The target was a pyridoxamine 5'-phosphate oxidase family protein from Eubacteriales Family XIII. Incertae Sedis.

Target sequence: MKEIINFLEQNKFGNLATSADGQPYVRPFEYGFKTDDGVFFYTSDDKAVYSQLQSNPKASFCATDENLTYVQLTGDVKFTDDKKYKDMMIQNSRNASKIYQSADNPQFKVFYMPHGHAMMHKHEGGYVCDENF

Starting minibinder sequence: MTSSERLKATVEKYGLDMMEDFDEYDLQDAGEIAAILFQHSLINPKIDPKVVEAARKLRKAAKIYFGKKKGEVTEEEVEELLEEFLDAVEAAQ

The predicted pose of the binder on its target:
């Protein structure tokens, strides 16, 4: 898990997959941070991804680096209003900080995968790492 | 146009809503815009390959320069790649 988290810390942008009413959706997205409680992301309550996750709280996130190595995270998601995690997101994301200014912004929503599956595939050498978290 | 104004136009052109409406876009933001655009290109085949390659180069250089202090990439090198990226964006449909 440590190599996977290090990859995500070095390659924070990827694509997030969601689904609602049997329809899949995907868009560019930002990994926030990891704690013992899970892997954290953010969004705004006026985005389609928010509505999709409210109706079907399942997601997959894939980040790919310039060498075509990628990490995939898959799991159920939970939203949290806990100011602790909203503050951590402001501290860990330049973009969240610039967009929302502070944890007090009512549109600013944090969600996380408390558990799930993580995999890493290295383009060169065919190395695969596969773990639950 | 300043680099910041050109970056704002790039964000708008590709609908990069994760970075829209900043007052100003600095060199670190440029690296993130390039990273996001590279990810977008993996799910959107209509992005001009020249733009994708320029984004990949800028993202790689910015990751080194703004990451830990290895000094393998200078600010001037990142700025040159930013100019190439912006030129490619502006030349693309």
């Amino acid at each position: 898990m440590k190599e996977i988290i290090n990859f995500l810390e070095q390659n924070k942008f990827g694509n997030l997959a969601t689904s609602a009413d049997g329809q899949p959706y995907v868009r560019p997205f930002e990994y926030g941070f990891k704690t013992d409680d899970g892997v954290f992301f953010y969004t705004s309550d006026d985005k389609a991804v928010y509505s999709q996750l409210q109706s079907n709280p399942k997601a997959s996130f894939c980040a790919t680096d310039e060498n075509l190595t990628y990490v995939q995270l898959t799991g159920d998601v939970k939203f949290t209003d806990d100011k602790k995690y909203k503050d951590m997101m402001i501290q860990n994301s330049r973009n969240a900080s610039k967009i929302y200014q502070s944890a007090d912004n009512p549109q600013f929503k944090v969600f996380y995968m408390p558990h799930g599956h993580a995999m890493m595939h290295k383009h060169e050498g065919g190395y695969v790492c596969d773990e639950n978290f | 146009m300043t680099s910041s104004e050109r970056l704002k136009a790039t964000v708008e052109k590709y609908g990069l809503d994760m970075m829209e409406d900043f007052d100003e876009y600095d060199l670190q933001d440029a690296g993130e815009i390039a990273a996001i655009l590279f990810q977008h290109s993996l799910i959107n085949p209509k992005i001009d390959p020249k733009v994708v390659e320029a984004a990949r180069k800028l993202r790689k250089a910015a990751k080194i320069y703004f990451g830990k202090k290895k000094g393998e990439v200078t600010e001037e090198e990142v700025e040159e790649l930013l100019e190439e990226f912006l030129d490619a964006v502006e030349a693309a449909q």

All structures and binding outcomes here were computed rather than measured.

The first variant, p.Ala35Gly in the binder's second helix, had lower predicted affinity than the starting design. Alanine had rested against target Phe13, which glycine hardly reached, so that small methyl group probably supplied useful nonpolar contact. The starting design remained the current lead.

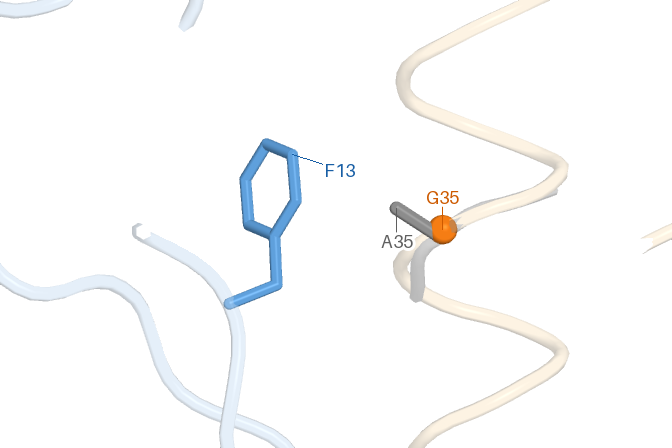
Binder p.Ala35Gly beside target Phe13, with the old side chain gray, the new one orange and target residues blue. The close-ups each come from a single predicted structure, whose polar contacts are dashed; some don't hold up in repeat predictions, and the text doesn't count them.

Combining p.Asp26Gln with p.Ala35Leu gave a large predicted loss. Binder loop position 26 gave up its salt bridge to target Arg94, while leucine lay against target Asn11 and Asp65 instead of Phe13, and the binder shifted. The lost charge, the added bulk or both could have been responsible.

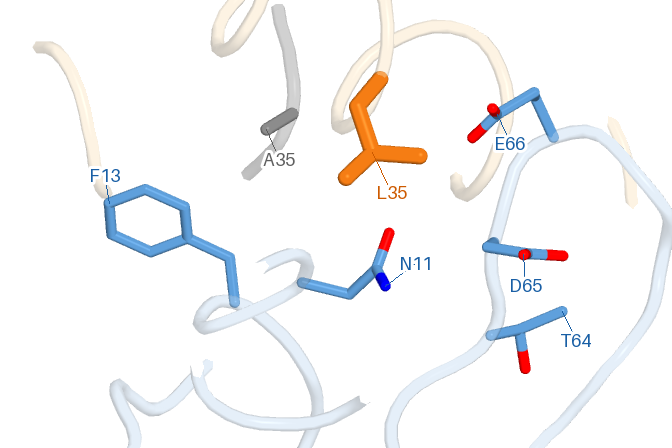
Binder p.Ala35Leu with target Asn11, Phe13 and Asp65.

The replacement p.Val73Ala left predicted affinity about the same and was not kept. Neither side chain at this binder loop position made lasting contact with the target.

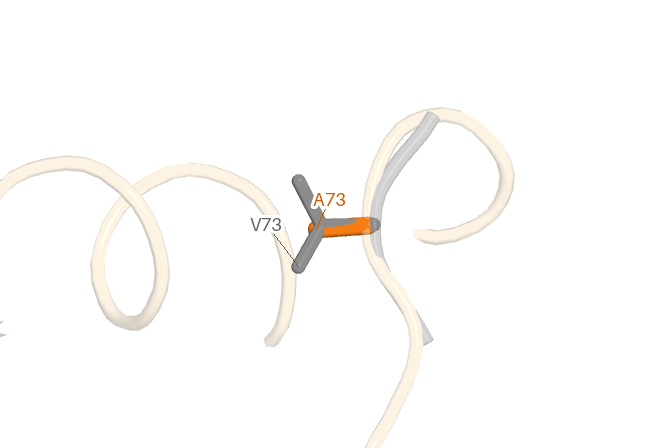
Binder p.Val73Ala, with no target residue close enough to show.

Together, p.Met18Ile and p.Met19Asp were predicted to weaken binding greatly. In the binder loop, Met18 had lain against target Pro28 and Phe29, and Met19 against target Asn95. Isoleucine found no steady partner, and aspartate only grazed target Lys47. The long, flexible methionines apparently reached surfaces that these shorter residues could not.

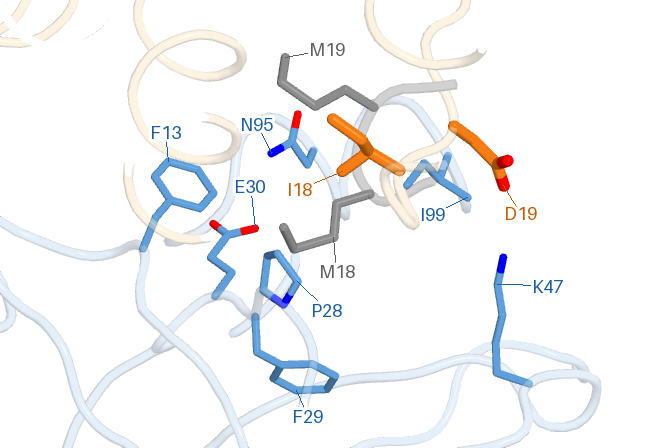
Binder p.Met18Ile and p.Met19Asp with target Pro28, Phe29, Lys47 and Asn95.

With p.Phe38Trp in helix 2, predicted affinity was lower. The larger ring settled against target Thr64 and Asp65, which phenylalanine had only brushed, while binder Lys60 lost contact with target Glu66. The contacts did not clearly explain the loss.

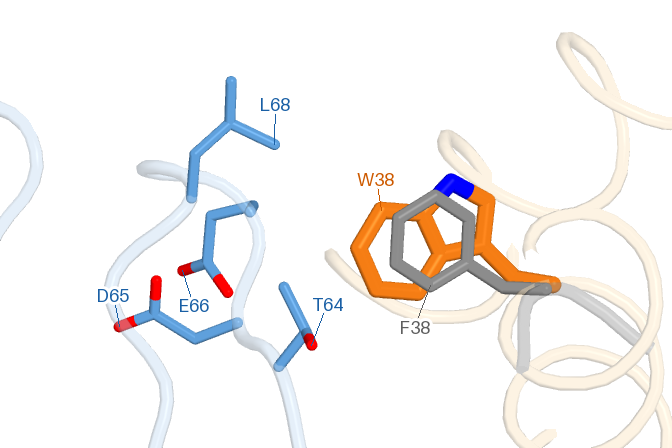
Binder p.Phe38Trp with target Thr64, Asp65, Glu66 and Leu68.

The pair p.His40Tyr and p.Asp87Asn was predicted to strengthen binding, and this variant became the current lead. Tyrosine in helix 2 met target Pro28, as histidine had, while position 87 in helix 4 had no steady target contact either way. Tyrosine's broader aromatic face may have suited the proline ring better, but neither replacement was tested alone.

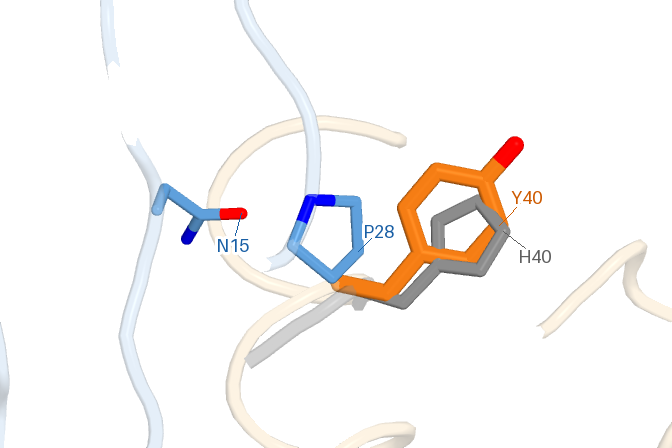
Binder p.His40Tyr with target Asn15 and Pro28.

A large predicted loss followed p.Glu24Asp with p.Gln39Leu. Binder Glu24 had only skimmed target Lys98, but Gln39 in helix 2 had hydrogen-bonded to the target backbone at Phe13 and Thr64. Leucine's side chain cannot do that, making it the likelier cause, although the complex could not be modeled reliably.

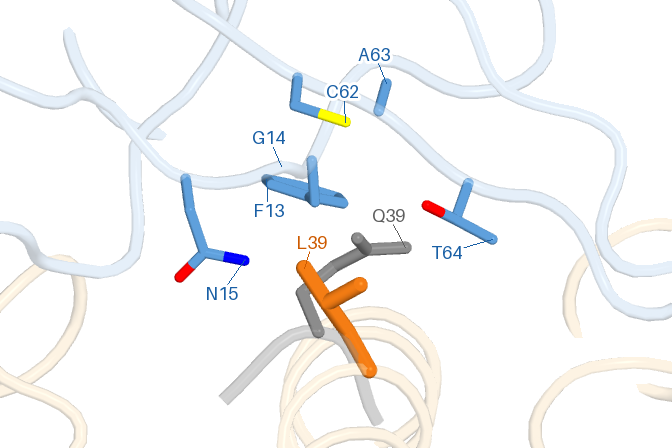
Binder p.Gln39Leu with target Phe13, Gly14, Asn15 and Thr64.

The variant carrying p.Met19Tyr and p.Leu42Tyr was predicted to destabilize the complex severely. Binder Tyr19 added a hydrogen bond to target Asn95, and binder Tyr42 reached target Leu68 as well as Thr64. However, binder Met18 left target Pro28, and binder Glu32 and Gln39 lost hydrogen bonds to target Asn95 and Phe13, respectively. Accommodating the rings may have disturbed more valuable interactions.

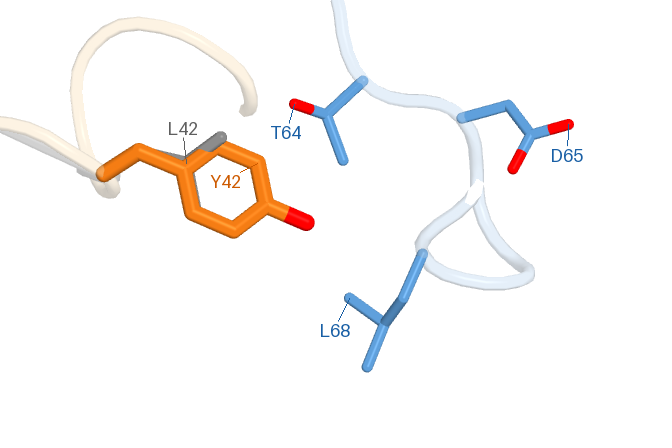
Binder p.Leu42Tyr with target Thr64, Asp65 and Leu68.

Predicted affinity fell with p.Phe22Arg and p.Tyr40Asn. Binder loop residue Phe22 had leaned on target Asn95 and Lys98. Arginine hydrogen-bonded to that asparagine but brought a positive charge close to the lysine. Binder Asn40 still touched target Pro28, so charge repulsion or the loss of aromatic surface at either position could have contributed.

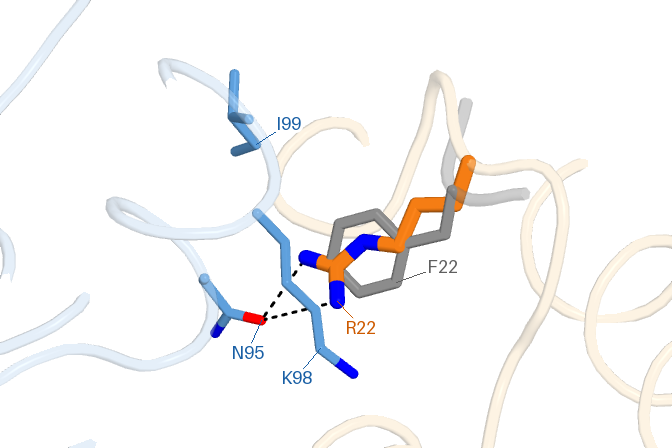
Binder p.Phe22Arg with target Asn95, Lys98 and Ile99.

Pairing p.Gln28Glu with p.Phe38Leu made little difference to predicted binding, and neither was carried forward. In helix 2, Glu28 formed a salt bridge to target Arg94, but binder Glu32 lost its own, suggesting that the arginine had merely changed partners. Binder Leu38 made no steady contact where phenylalanine had made only marginal ones.

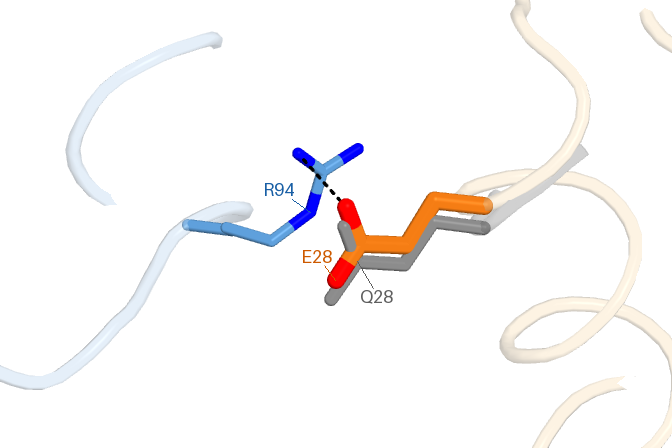
Binder p.Gln28Glu beside target Arg94.

On its own, p.Gln39Asn was predicted to stabilize the complex, and it joined the current lead. The shorter amide kept the hydrogen bonds to the target backbone at Phe13 and Thr64, and nestled against target Gly14 and Thr64 rather than Phe13 and Gly14. Binder Phe38, Arg56 and Lys60 also gained contact with target Glu66, perhaps because the shorter side chain let the helices sit more snugly.

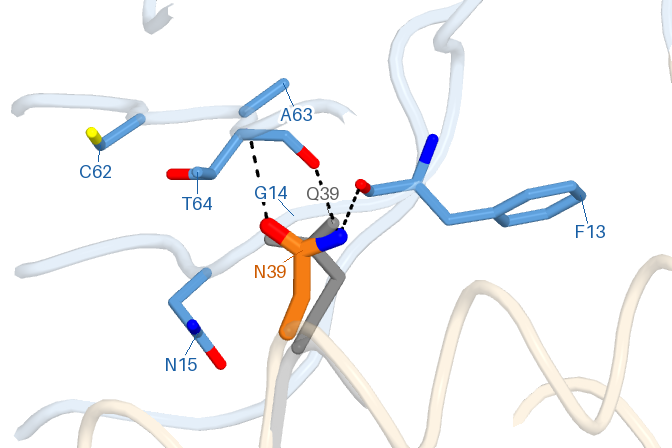
Binder p.Gln39Asn with target Phe13, Gly14, Asn15 and Thr64.

At the same position, p.Asn39Tyr made predicted affinity far lower. No reliable bound arrangement emerged. A bulky ring presumably could not fit where the small amide had bridged separate stretches of target backbone.

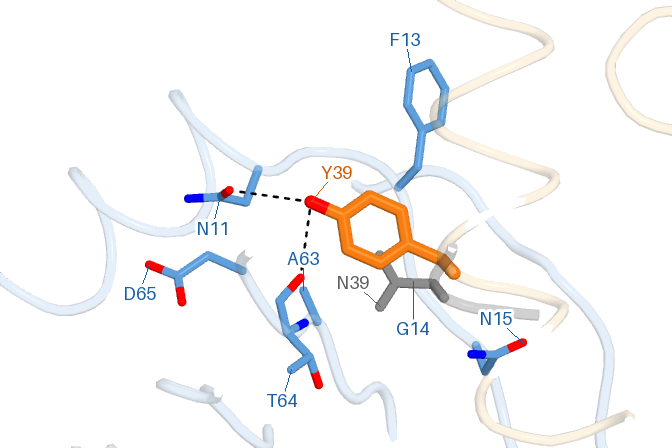
Binder p.Asn39Tyr with target Phe13, Gly14, Asn15 and Thr64.

In helix 3, p.Lys63Tyr was predicted to weaken binding. Lysine had offered a hydrogen bond to target Asn11 and a salt bridge to target Glu66. Tyrosine hydrogen-bonded to target Gln10 instead, and binder Ala35 lost touch with target Phe13. The new neutral contact seemed a poor substitute for the charge pair.

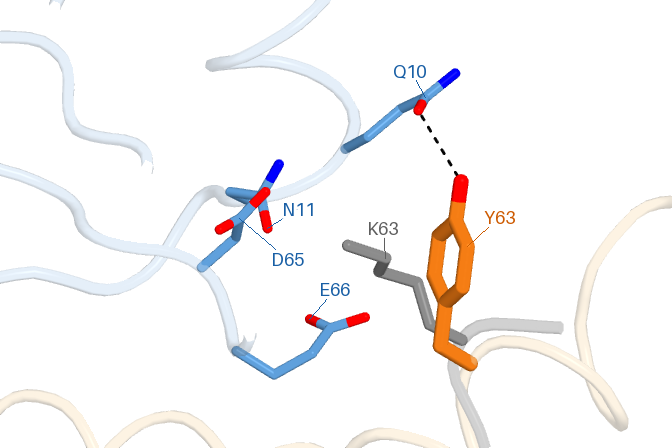
Binder p.Lys63Tyr with target Gln10, Asn11 and Glu66.

The helix 2 replacements p.Glu32Trp and p.Ile36Val brought a predicted loss. Both positions still touched target Phe13, but tryptophan merely lay against target Arg94 and Asn95, where glutamate had made a salt bridge and a hydrogen bond. Those polar interactions probably mattered, though the smaller valine could also have contributed.

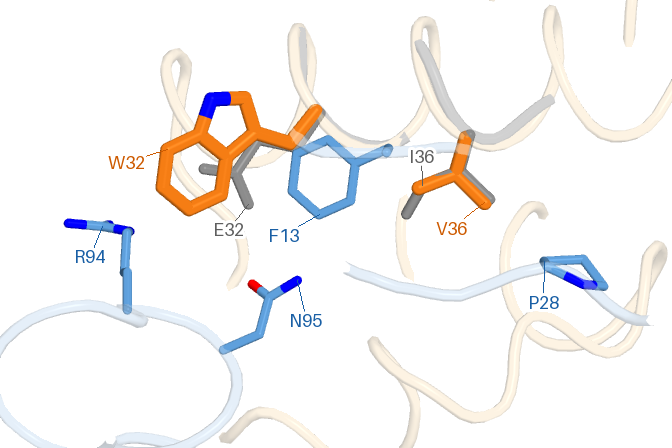
Binder p.Glu32Trp and p.Ile36Val with target Phe13, Arg94 and Asn95.

Predicted affinity dropped sharply with p.Ile43Glu. This helix 2 isoleucine had fitted against target Asn15, Val26 and Arg27. Glutamate scarcely reached the asparagine and valine and made no salt bridge to the arginine, suggesting that the patch favored a nonpolar partner despite its positive charge.

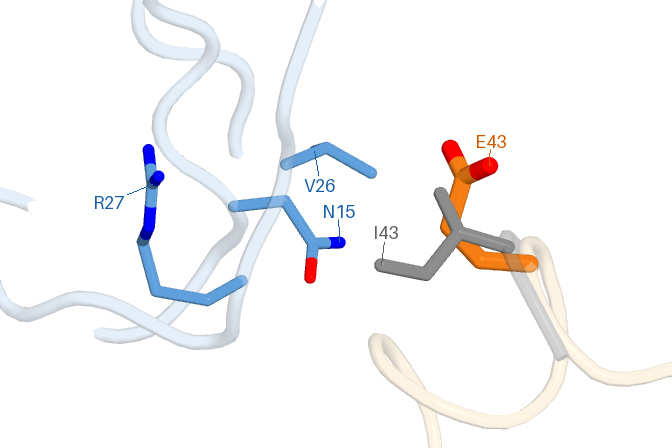
Binder p.Ile43Glu with target Asn15, Val26 and Arg27.

Introducing p.Gln28Arg and p.Glu32Arg was predicted to destabilize the complex greatly, and the binder could not be placed with confidence. Both original residues had engaged target Arg94, so the new arginines probably turned attraction into repulsion.

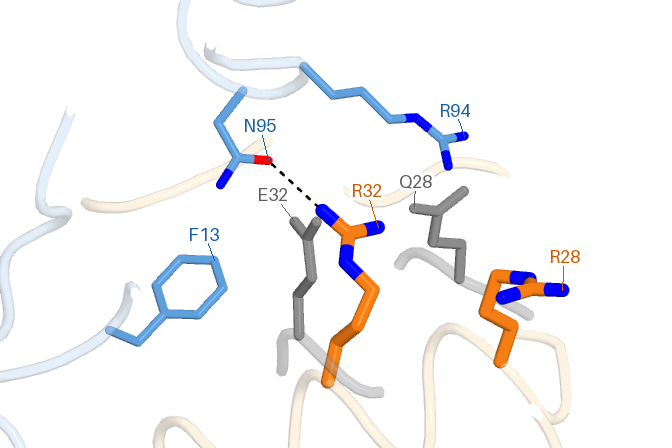
Binder p.Gln28Arg and p.Glu32Arg with target Phe13, Arg94 and Asn95.

For p.Ala35Val with p.Asn39Arg, the predicted loss was large. Valine still met target Phe13, and arginine kept the hydrogen bonds to the target backbone while reaching target Asn11. Elsewhere, binder Gln28 lost its hydrogen bond to target Arg94, and binder Ile43 parted from target Arg27. Extra bulk at either position may have strained the wider fit.

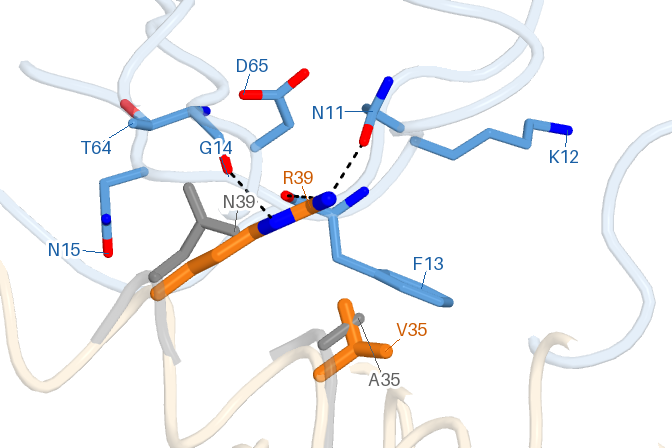
Binder p.Ala35Val and p.Asn39Arg with target Asn11, Phe13 and Thr64.

The combination of p.Arg59Tyr and p.Lys69Ile gave a predicted gain and became the current lead. In helix 3, tyrosine gave up arginine's salt bridge to target Glu66 but preserved its hydrogen bonds to target Asn11 and the Thr64 backbone, along with its contact with target Asp65. In the binder loop, Ile69 rested against target Gln10 where lysine had lacked a steady partner, and the backbone of binder Lys68 hydrogen-bonded to that same glutamine. This extension of the interface may have helped, but the replacements were not tested separately.

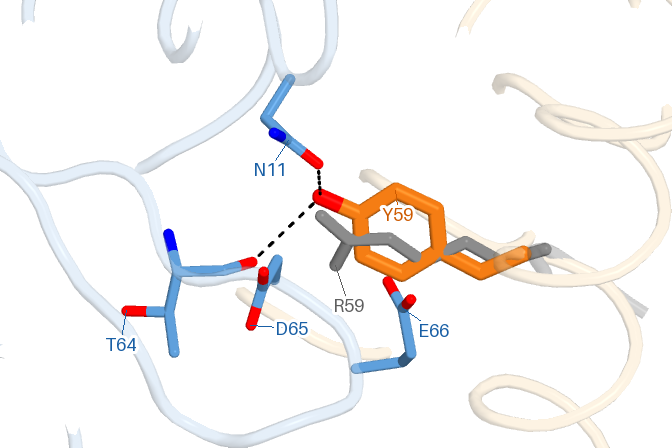
Binder p.Arg59Tyr with target Asn11, Thr64, Asp65 and Glu66.

Predicted binding was essentially unchanged by p.Leu42Gln, which was not kept. Glutamine lost leucine's contact with target Thr64, suggesting that this helix 2 contact contributed little.

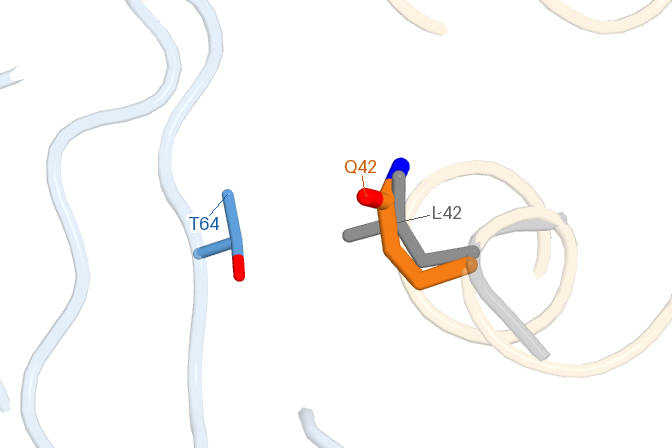
Binder p.Leu42Gln beside target Thr64.

The best design overall carried p.Gln39Asn, p.His40Tyr, p.Arg59Tyr, p.Lys69Ile and p.Asp87Asn. Its predicted affinity was far higher than the starting design's, and its interface was modeled with confidence.

Final sequence: MTSSERLKATVEKYGLDMMEDFDEYDLQDAGEIAAILFNYSLINPKIDPKVVEAARKLYKAAKIYFGKIKGEVTEEEVEELLEEFLNAVEAAQ

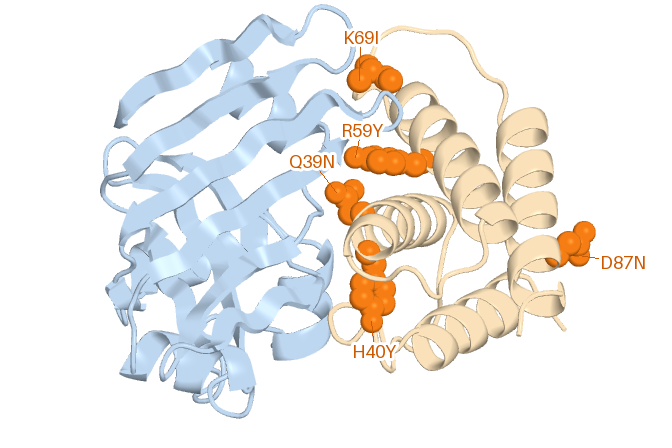
The whole final complex, with the target pale blue, the binder pale orange and side chains that differ from the start as orange spheres.

The predictions favored a binder with a compact amide at position 39, where asparagine linked the target backbone at Phe13 and Thr64. Around it, they favored binder Ala35 against target Phe13 and nonpolar Ile43 against target Asn15, Val26 and Arg27, with positive Lys63 facing target Glu66. Evidence from paired replacements was less certain. It supported acidic binder residues at 26 and 32 near target Arg94, flexible methionines at 18 and 19, aromatic rings at 22 and 40, and binder Tyr59 together with Ile69.

The predictions argued against large side chains at binder position 39, glycine and possibly extra bulk at 35, tryptophan at 38, a negative charge at 43, and positive charges near target Arg94 or Lys98. Larger residues often made new local contacts while predicted affinity fell, so each added contact had to be weighed against those lost elsewhere.